A binder for this site on a DUF2147 domain-containing protein from Pirellulaceae has to cover a chemically mixed surface. Valines and threonines lie on strands, next to loops that carry both charged and greasy side chains. The problem is to cover the nonpolar patches while leaving the polar groups with partners.

Target sequence: MVRLAVALACVVTLLGSNAYAEAAPPDLAGKYQCVGTSDAGGKYVGEVIVQKVNKGYRITWVVGKTKYDGIGFVDEDRLSVAWTLNTPKGVAIGVVSYKIKENGTLVGKWTDPSLKGIYDETLVPIVENRLI

The starting design is a helical minibinder of 93 residues: QTLEEYIKELKSNVDNAPPEKKDEATAKYNFGLQAYNSIMEGMQVDDDEIEAFFTPEEVKKIRKLIEDLKKNSPKYLRKRKEEEKEYKKRFLQ

Predicted structure:
């Protein structure tokens, strides 16, 4: 039993080293539809483009007529993002942390410079017509 | 009613929506389609936060349709059972 378990562990370990040691980081690049709520109580819908850049990601949101830009990186099952918005008085900054789900959905919590609350935003991958 | 039939209604709502409602209708349709495709591939569906764009009545409806599809999808059931076995082997032995 122990000798058989050691042999199986060696085989599993070799496969584990190639398949289990670290799941390849998911490729988050693509288009998403964002949905969320703000402190004004309003719901919003927008589009998001996530681009892989070197070891990180560049994220662009368009919500209504407002464009946000961000950078982020993946740690385990989270995409951590700093975003910016140009305003007449300068650059506003904020953060969002997304949990990466098995089906590619990104479930996020964000805040802004007011720090009045932590709000929800979900990014749902846009399914291209070419694939099921 | 099936999830696939409900998705067709959501698509029709997108096609017929006035401009000011088209984004919300599209979000509902995209979620429905993503949920369907996920189940057909044996992946979990994340339906947290859908009340941001579905009404409470719609949330109740689509969650029921999603559960119905899961129960009738052998690939989904098989993959979820396989994932449970793999979790137990890695973390509970």

All structures and binding changes here are computed by modelling each variant with the target, and none is measured. Each variant is built on, and compared with, the best design so far, called the working design.

What does M43G do? The binder's M43 lies in the loop after helix 2, resting against the target's E102 and N103.

Result: The variant ranks far lower, and the model cannot place it reliably on the target. Glycine removes the side chain and makes the backbone more flexible, either of which could unsettle this meeting of two loops.

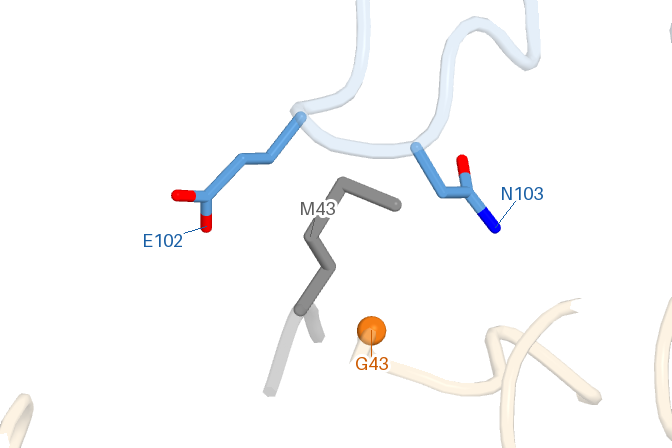
M43G beside target E102 and N103, with the old side chain in gray, the new one in orange and target residues in blue. These views use one predicted model apiece and draw its polar contacts as dashes; a bond that most other predictions lack is treated as absent in the text.

How does L33F fare? In helix 2 of the binder, L33 leans on the target's V127.

Result: Predicted affinity is essentially unchanged, so leucine stays. The ring keeps V127 and reaches the target's R130 and I132, while binder Y29 and N30 gain hydrogen bonds to the same stretch. Added contacts evidently need not improve a design.

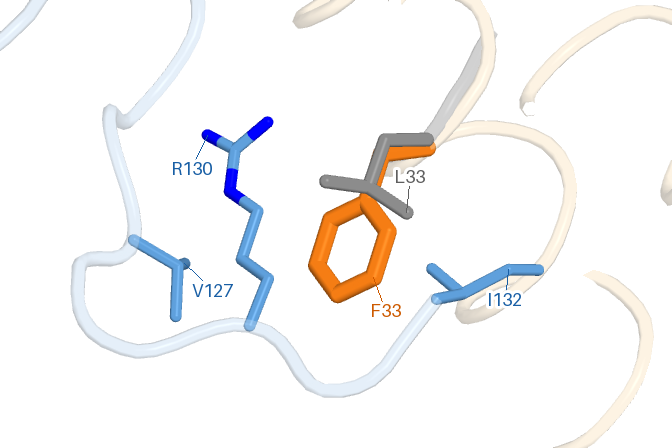
L33F with target V127, R130 and I132.

What happens with N30E? Binder N30, also in helix 2, hydrogen-bonds to the backbone of target P125 and lies against I126.

Result: Predicted affinity decreases sharply, and no dependable bound arrangement emerges. Asparagine can donate a hydrogen bond to a backbone carbonyl, whereas charged glutamate cannot. A longer, negative side chain probably fits poorly beside these nonpolar residues.

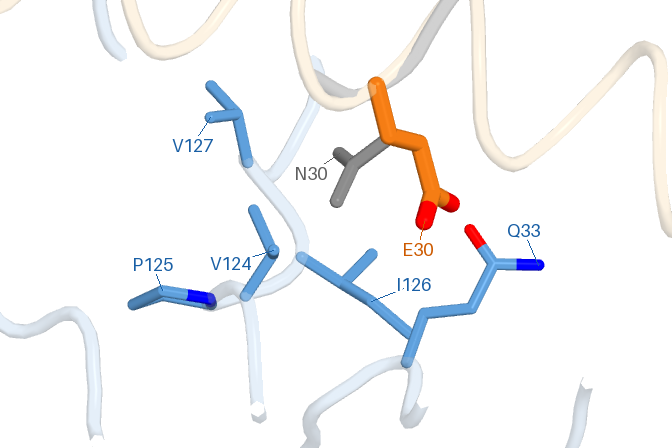
N30E laid onto the earlier design's pose, with target Q33 and V124 through V127.

And F53L? The binder's F53 extends from helix 3 to V35, on a target strand.

Result: This variant ranks much lower, with its position on the target uncertain. Leucine is still hydrophobic, but it may be too small, or the wrong shape, to cover the strand surface as a flat ring does.

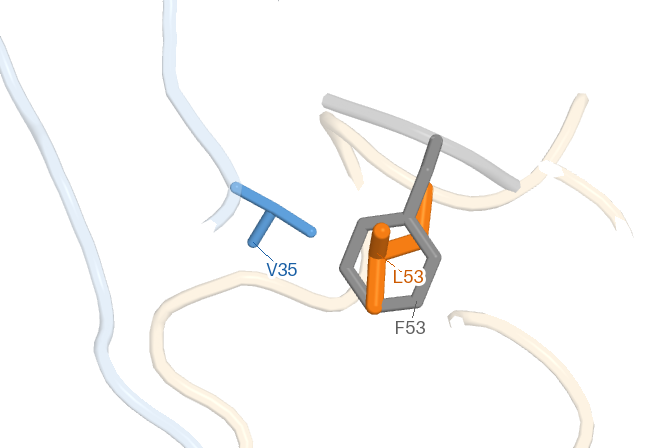
F53L laid onto the earlier design's pose, with target V35.

What comes of N37H? In helix 2, binder N37 only grazes the target's V127.

Result: The variant ranks higher and becomes the working design. H37 lies against target R130, and binder Q34 gains contact with V127. The imidazole ring probably offers the long arginine side chain a broader surface than the small amide did.

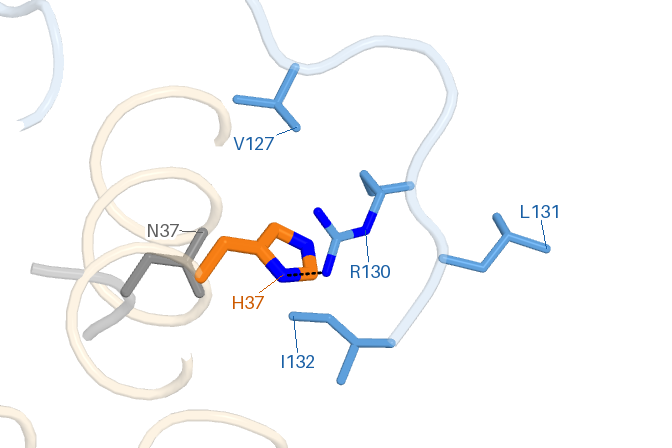
N37H with target V127, R130, L131 and I132.

How does the design respond to E41L? Binder E41, late in helix 2, forms a salt bridge with target R130.

Result: There is a large decrease in predicted affinity, and the model finds no convincing placement. Leucine cannot pair with arginine's positive charge, which suggests that the salt bridge helps hold this end of the helix on the target.

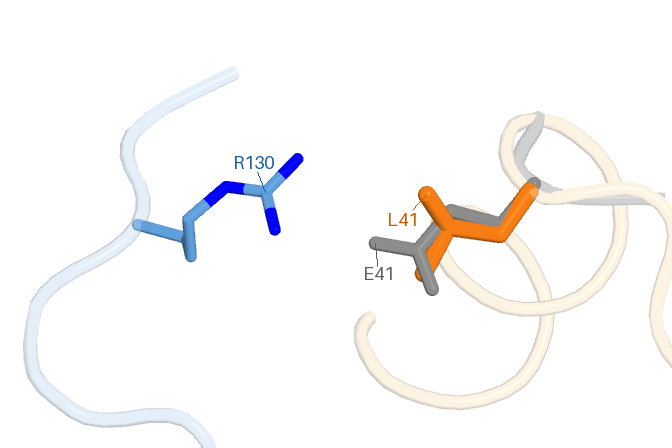
E41L laid onto the earlier design's pose, with target R130.

What about F53M? This substitution returns to the helix 3 ring that rests on target V35.

Result: The variant ranks far below the working design and has no trustworthy pose. Flexible methionine and branched leucine both fall short here, so the position appears to need the size or flat shape of phenylalanine, beyond simple hydrophobicity.

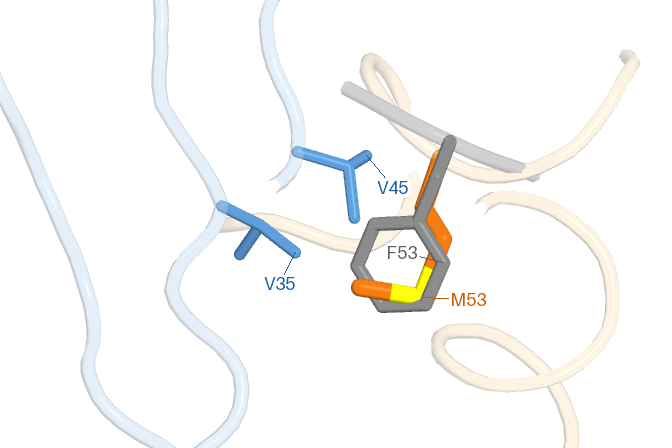
F53M laid onto the earlier design's pose, with target V35 and V45.

What is the effect of I7L? From binder helix 1, I7 touches I132, the target's last residue.

Result: The ranking holds about level, and isoleucine is kept. L7 makes no consistent target contact. Elsewhere, binder F53 gains target T122 and V124, while binder Q34 loses P125. The contact between I7 and I132 seems dispensable.

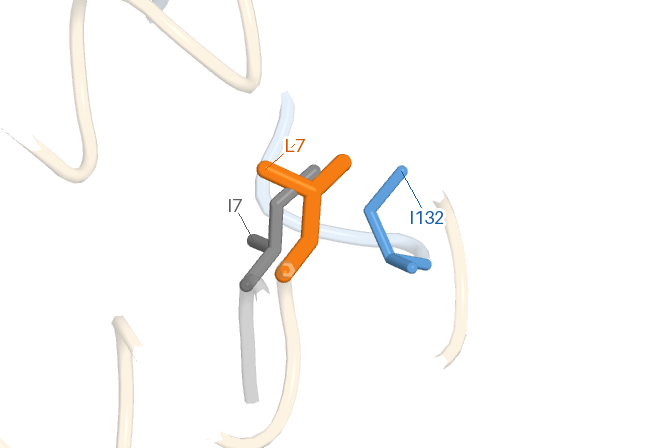
I7L with target I132.

Where does E41D lead? It shortens by one carbon the helix 2 side chain that pairs with target R130.

Result: Predicted affinity increases greatly, and the working design now carries N37H+E41D. D41 keeps the salt bridge, and binder F53 spreads onto target T122 and V124. Those same F53 contacts appeared with I7L without benefit, so they do not explain the gain alone. Aspartate may hold the charge pair with less flexibility, or at a spacing that seats the helix better.

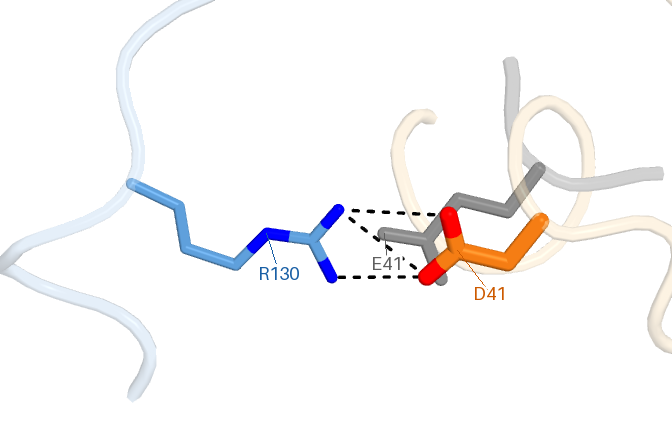
E41D with target R130.

What does Q34H bring? In the middle of helix 2, binder Q34 hydrogen-bonds to target N103, including its backbone, and to T105. It also lies against V124, P125 and V127.

Result: The variant ranks far higher, and Q34H joins the working design. H34 retains hydrogen bonds to N103 and T105 and sits against N103, V124 and P125, giving up the N103 backbone bond and V127. A rigid, polar ring plausibly suits a spot that needs both hydrogen bonding and nonpolar cover.

The neighbours shift too, so the gain may not all be local. Binder N30 trades its bonds to the target's P125 and V127 backbone for one to Q33, and binder L33 leaves V127. Binder H37 bonds to the R130 backbone, and F53 reaches target Q33.

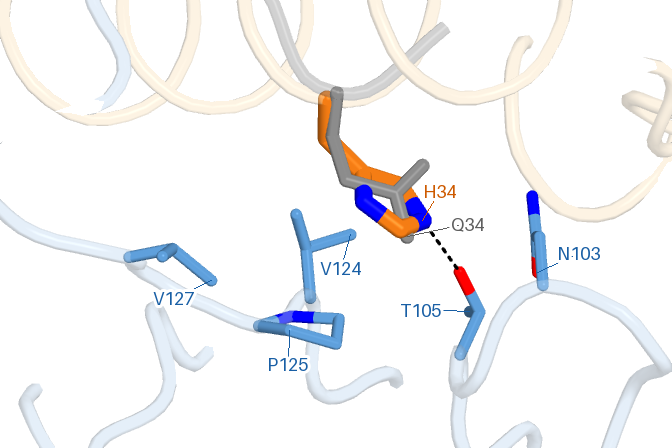
Q34H with target N103, T105, V124, P125 and V127.

How does A52S compare? The methyl group of binder A52, in helix 3, sits against T122 on a target strand.

Result: Predicted affinity decreases, so alanine stays. S52 still touches T122, now hydrogen-bonds to it, and bonds through its backbone to target K43. However, binder N30 and F53 both lose target Q33, with N30 returning to the P125 backbone. The new hydroxyl may not repay the cost of shedding its water, or it may nudge the helix out of place.

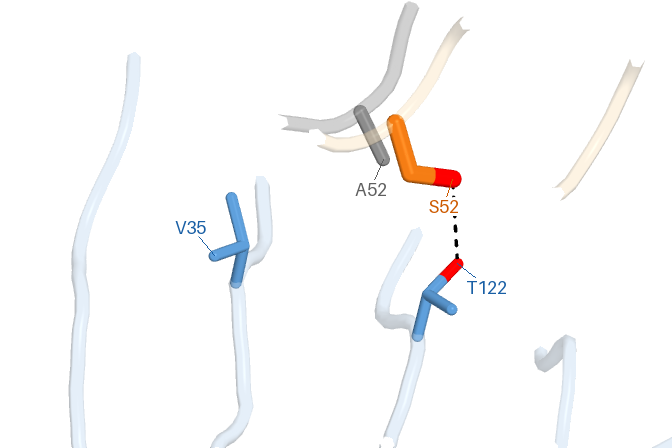
A52S with target V35 and T122.

What follows from E83K? Binder E83, in helix 5, sits near the target's E102, one negative charge beside another.

Result: The two designs rank about alike, and the substitution is not kept. K83 scarcely reaches E102, although binder H34 gains a bond to the target's N103 backbone and binder D46 contacts K101. The apparent repulsion probably costs little, perhaps because water screens it.

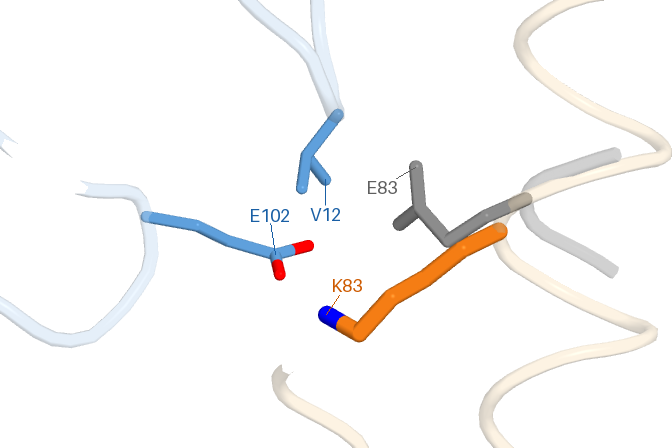
E83K with target V12 and E102, the old binder laid onto the new pose.

And A52T? This again replaces the helix 3 methyl group that meets target T122.

Result: It ranks lower than the working design. T52 touches target V35 and T122, hydrogen-bonds to T122, and makes a backbone bond to K43. The contacts give no obvious reason for the loss, but serine and threonine together suggest that a hydroxyl or added bulk is unwelcome here.

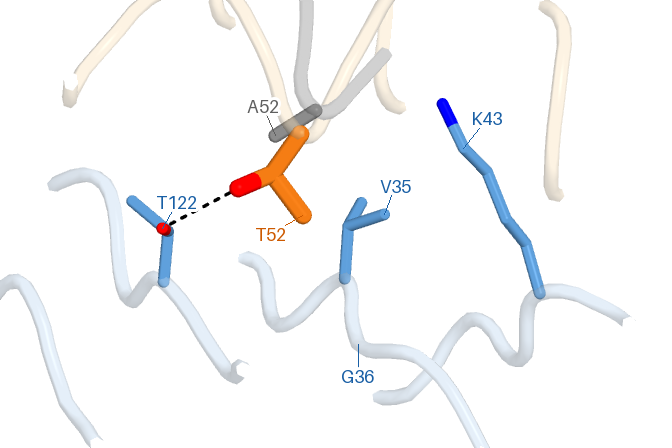
A52T with target V35, G36, K43 and T122.

What does E4A change? Near the start of helix 1, binder E4 rests against target I132.

Result: Predicted affinity stays about where it was, and E4 remains. Alanine only brushes I132, so neither the charge nor the reach of glutamate appears to contribute much.

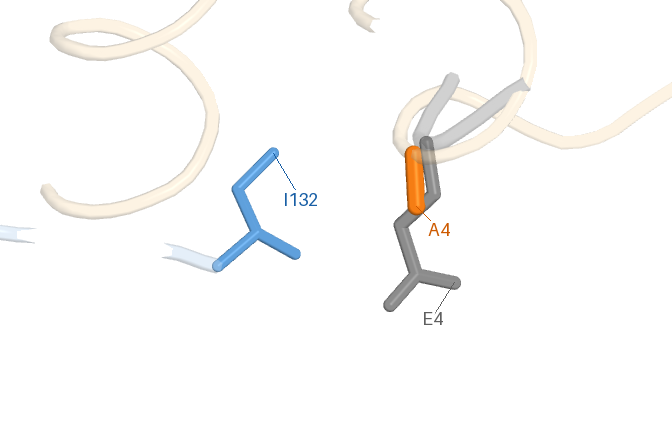
E4A with target I132.

How does D23N turn out? Binder D23, early in helix 2, touches V45 on a target strand.

Result: The ranking hardly moves, and aspartate is retained. N23 makes the same contact. Valine offers no charge to pair with, which may be why an acid and an amide of similar shape serve equally well.

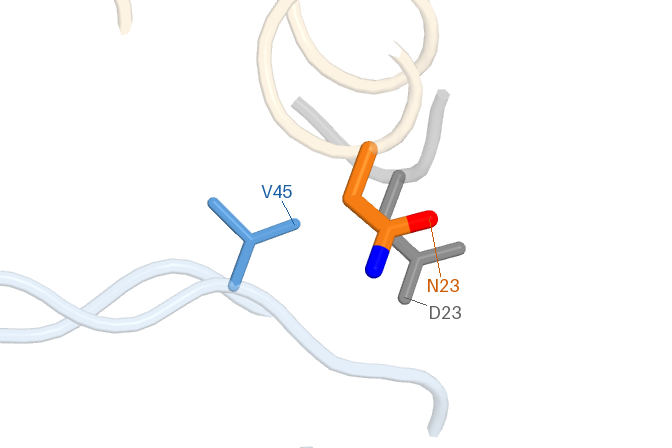
D23N with target V45.

What happens with E4K? It reverses the charge of the helix 1 residue lying against target I132.

Result: Predicted affinity shows no real change, and the working design stands. K4 touches I132, and binder H37 gains a hydrogen bond to the backbone of target L131. With acidic, small and basic residues all ranking alike, position 4 looks peripheral.

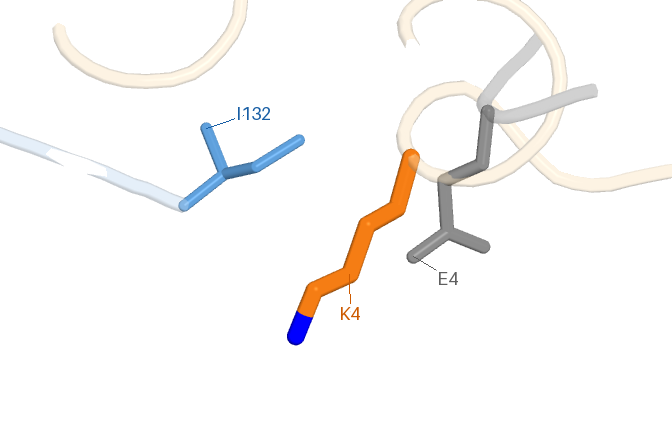
E4K with target I132.

What is the outcome of M43H? It places a ring at the binder loop position that lies against target E102 and N103.

Result: The variant ranks about even with the working design, so methionine stays. H43 covers the same two residues. Set beside the glycine variant, this suggests that the loop needs a substantial side chain here, but not sulfur or a purely nonpolar group.

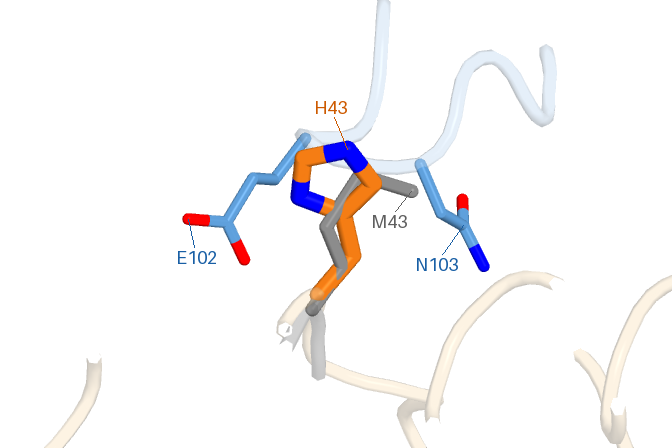
M43H with target E102 and N103.

The best design overall carries Q34H+N37H+E41D. It ranks far higher than the start, and its interface is predicted with confidence.

Final sequence: QTLEEYIKELKSNVDNAPPEKKDEATAKYNFGLHAYHSIMDGMQVDDDEIEAFFTPEEVKKIRKLIEDLKKNSPKYLRKRKEEEKEYKKRFLQ

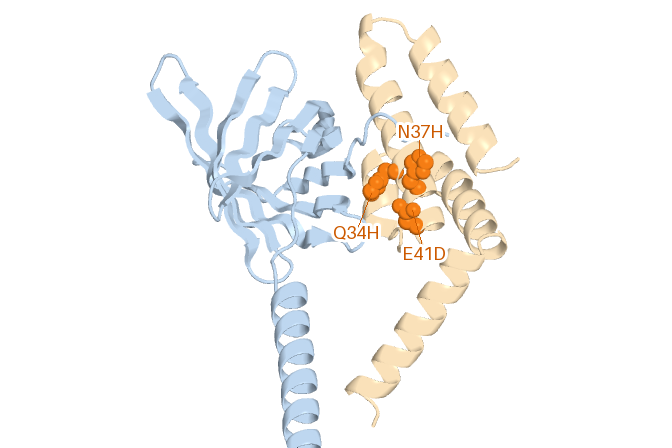
The final complex, with the target in pale blue, the binder in pale orange and the side chains that differ from the start as orange spheres.

For this target, the predictions favor an interface built on helix 2, the following loop and helix 3. Along helix 2, they favor histidine at 34, meeting target N103, T105, V124 and P125, and histidine at 37 against R130. Position 41 calls for a negative charge to pair with R130, with aspartate preferred to glutamate. Position 30 does much better with neutral asparagine than with glutamate.

In the loop, position 43 needs enough side chain to cover target E102 and N103, and either methionine or histidine serves. In helix 3, small alanine at 52 suits T122, while phenylalanine at 53 spans target Q33, V35, T122 and V124. The final model also pairs binder D46 and D48 with target K101, and binder R80 with E102, though no variant tests those salt bridges.

The predictions argue against glutamate at 30, leucine at 41, glycine at 43, serine or threonine at 52, and leucine or methionine at 53. The substitutions tried at 4, 7, 23, 33 and 83 make little difference. Extra contacts or hydrogen bonds alone are a poor guide to predicted affinity here, since several variants gain them and rank no higher.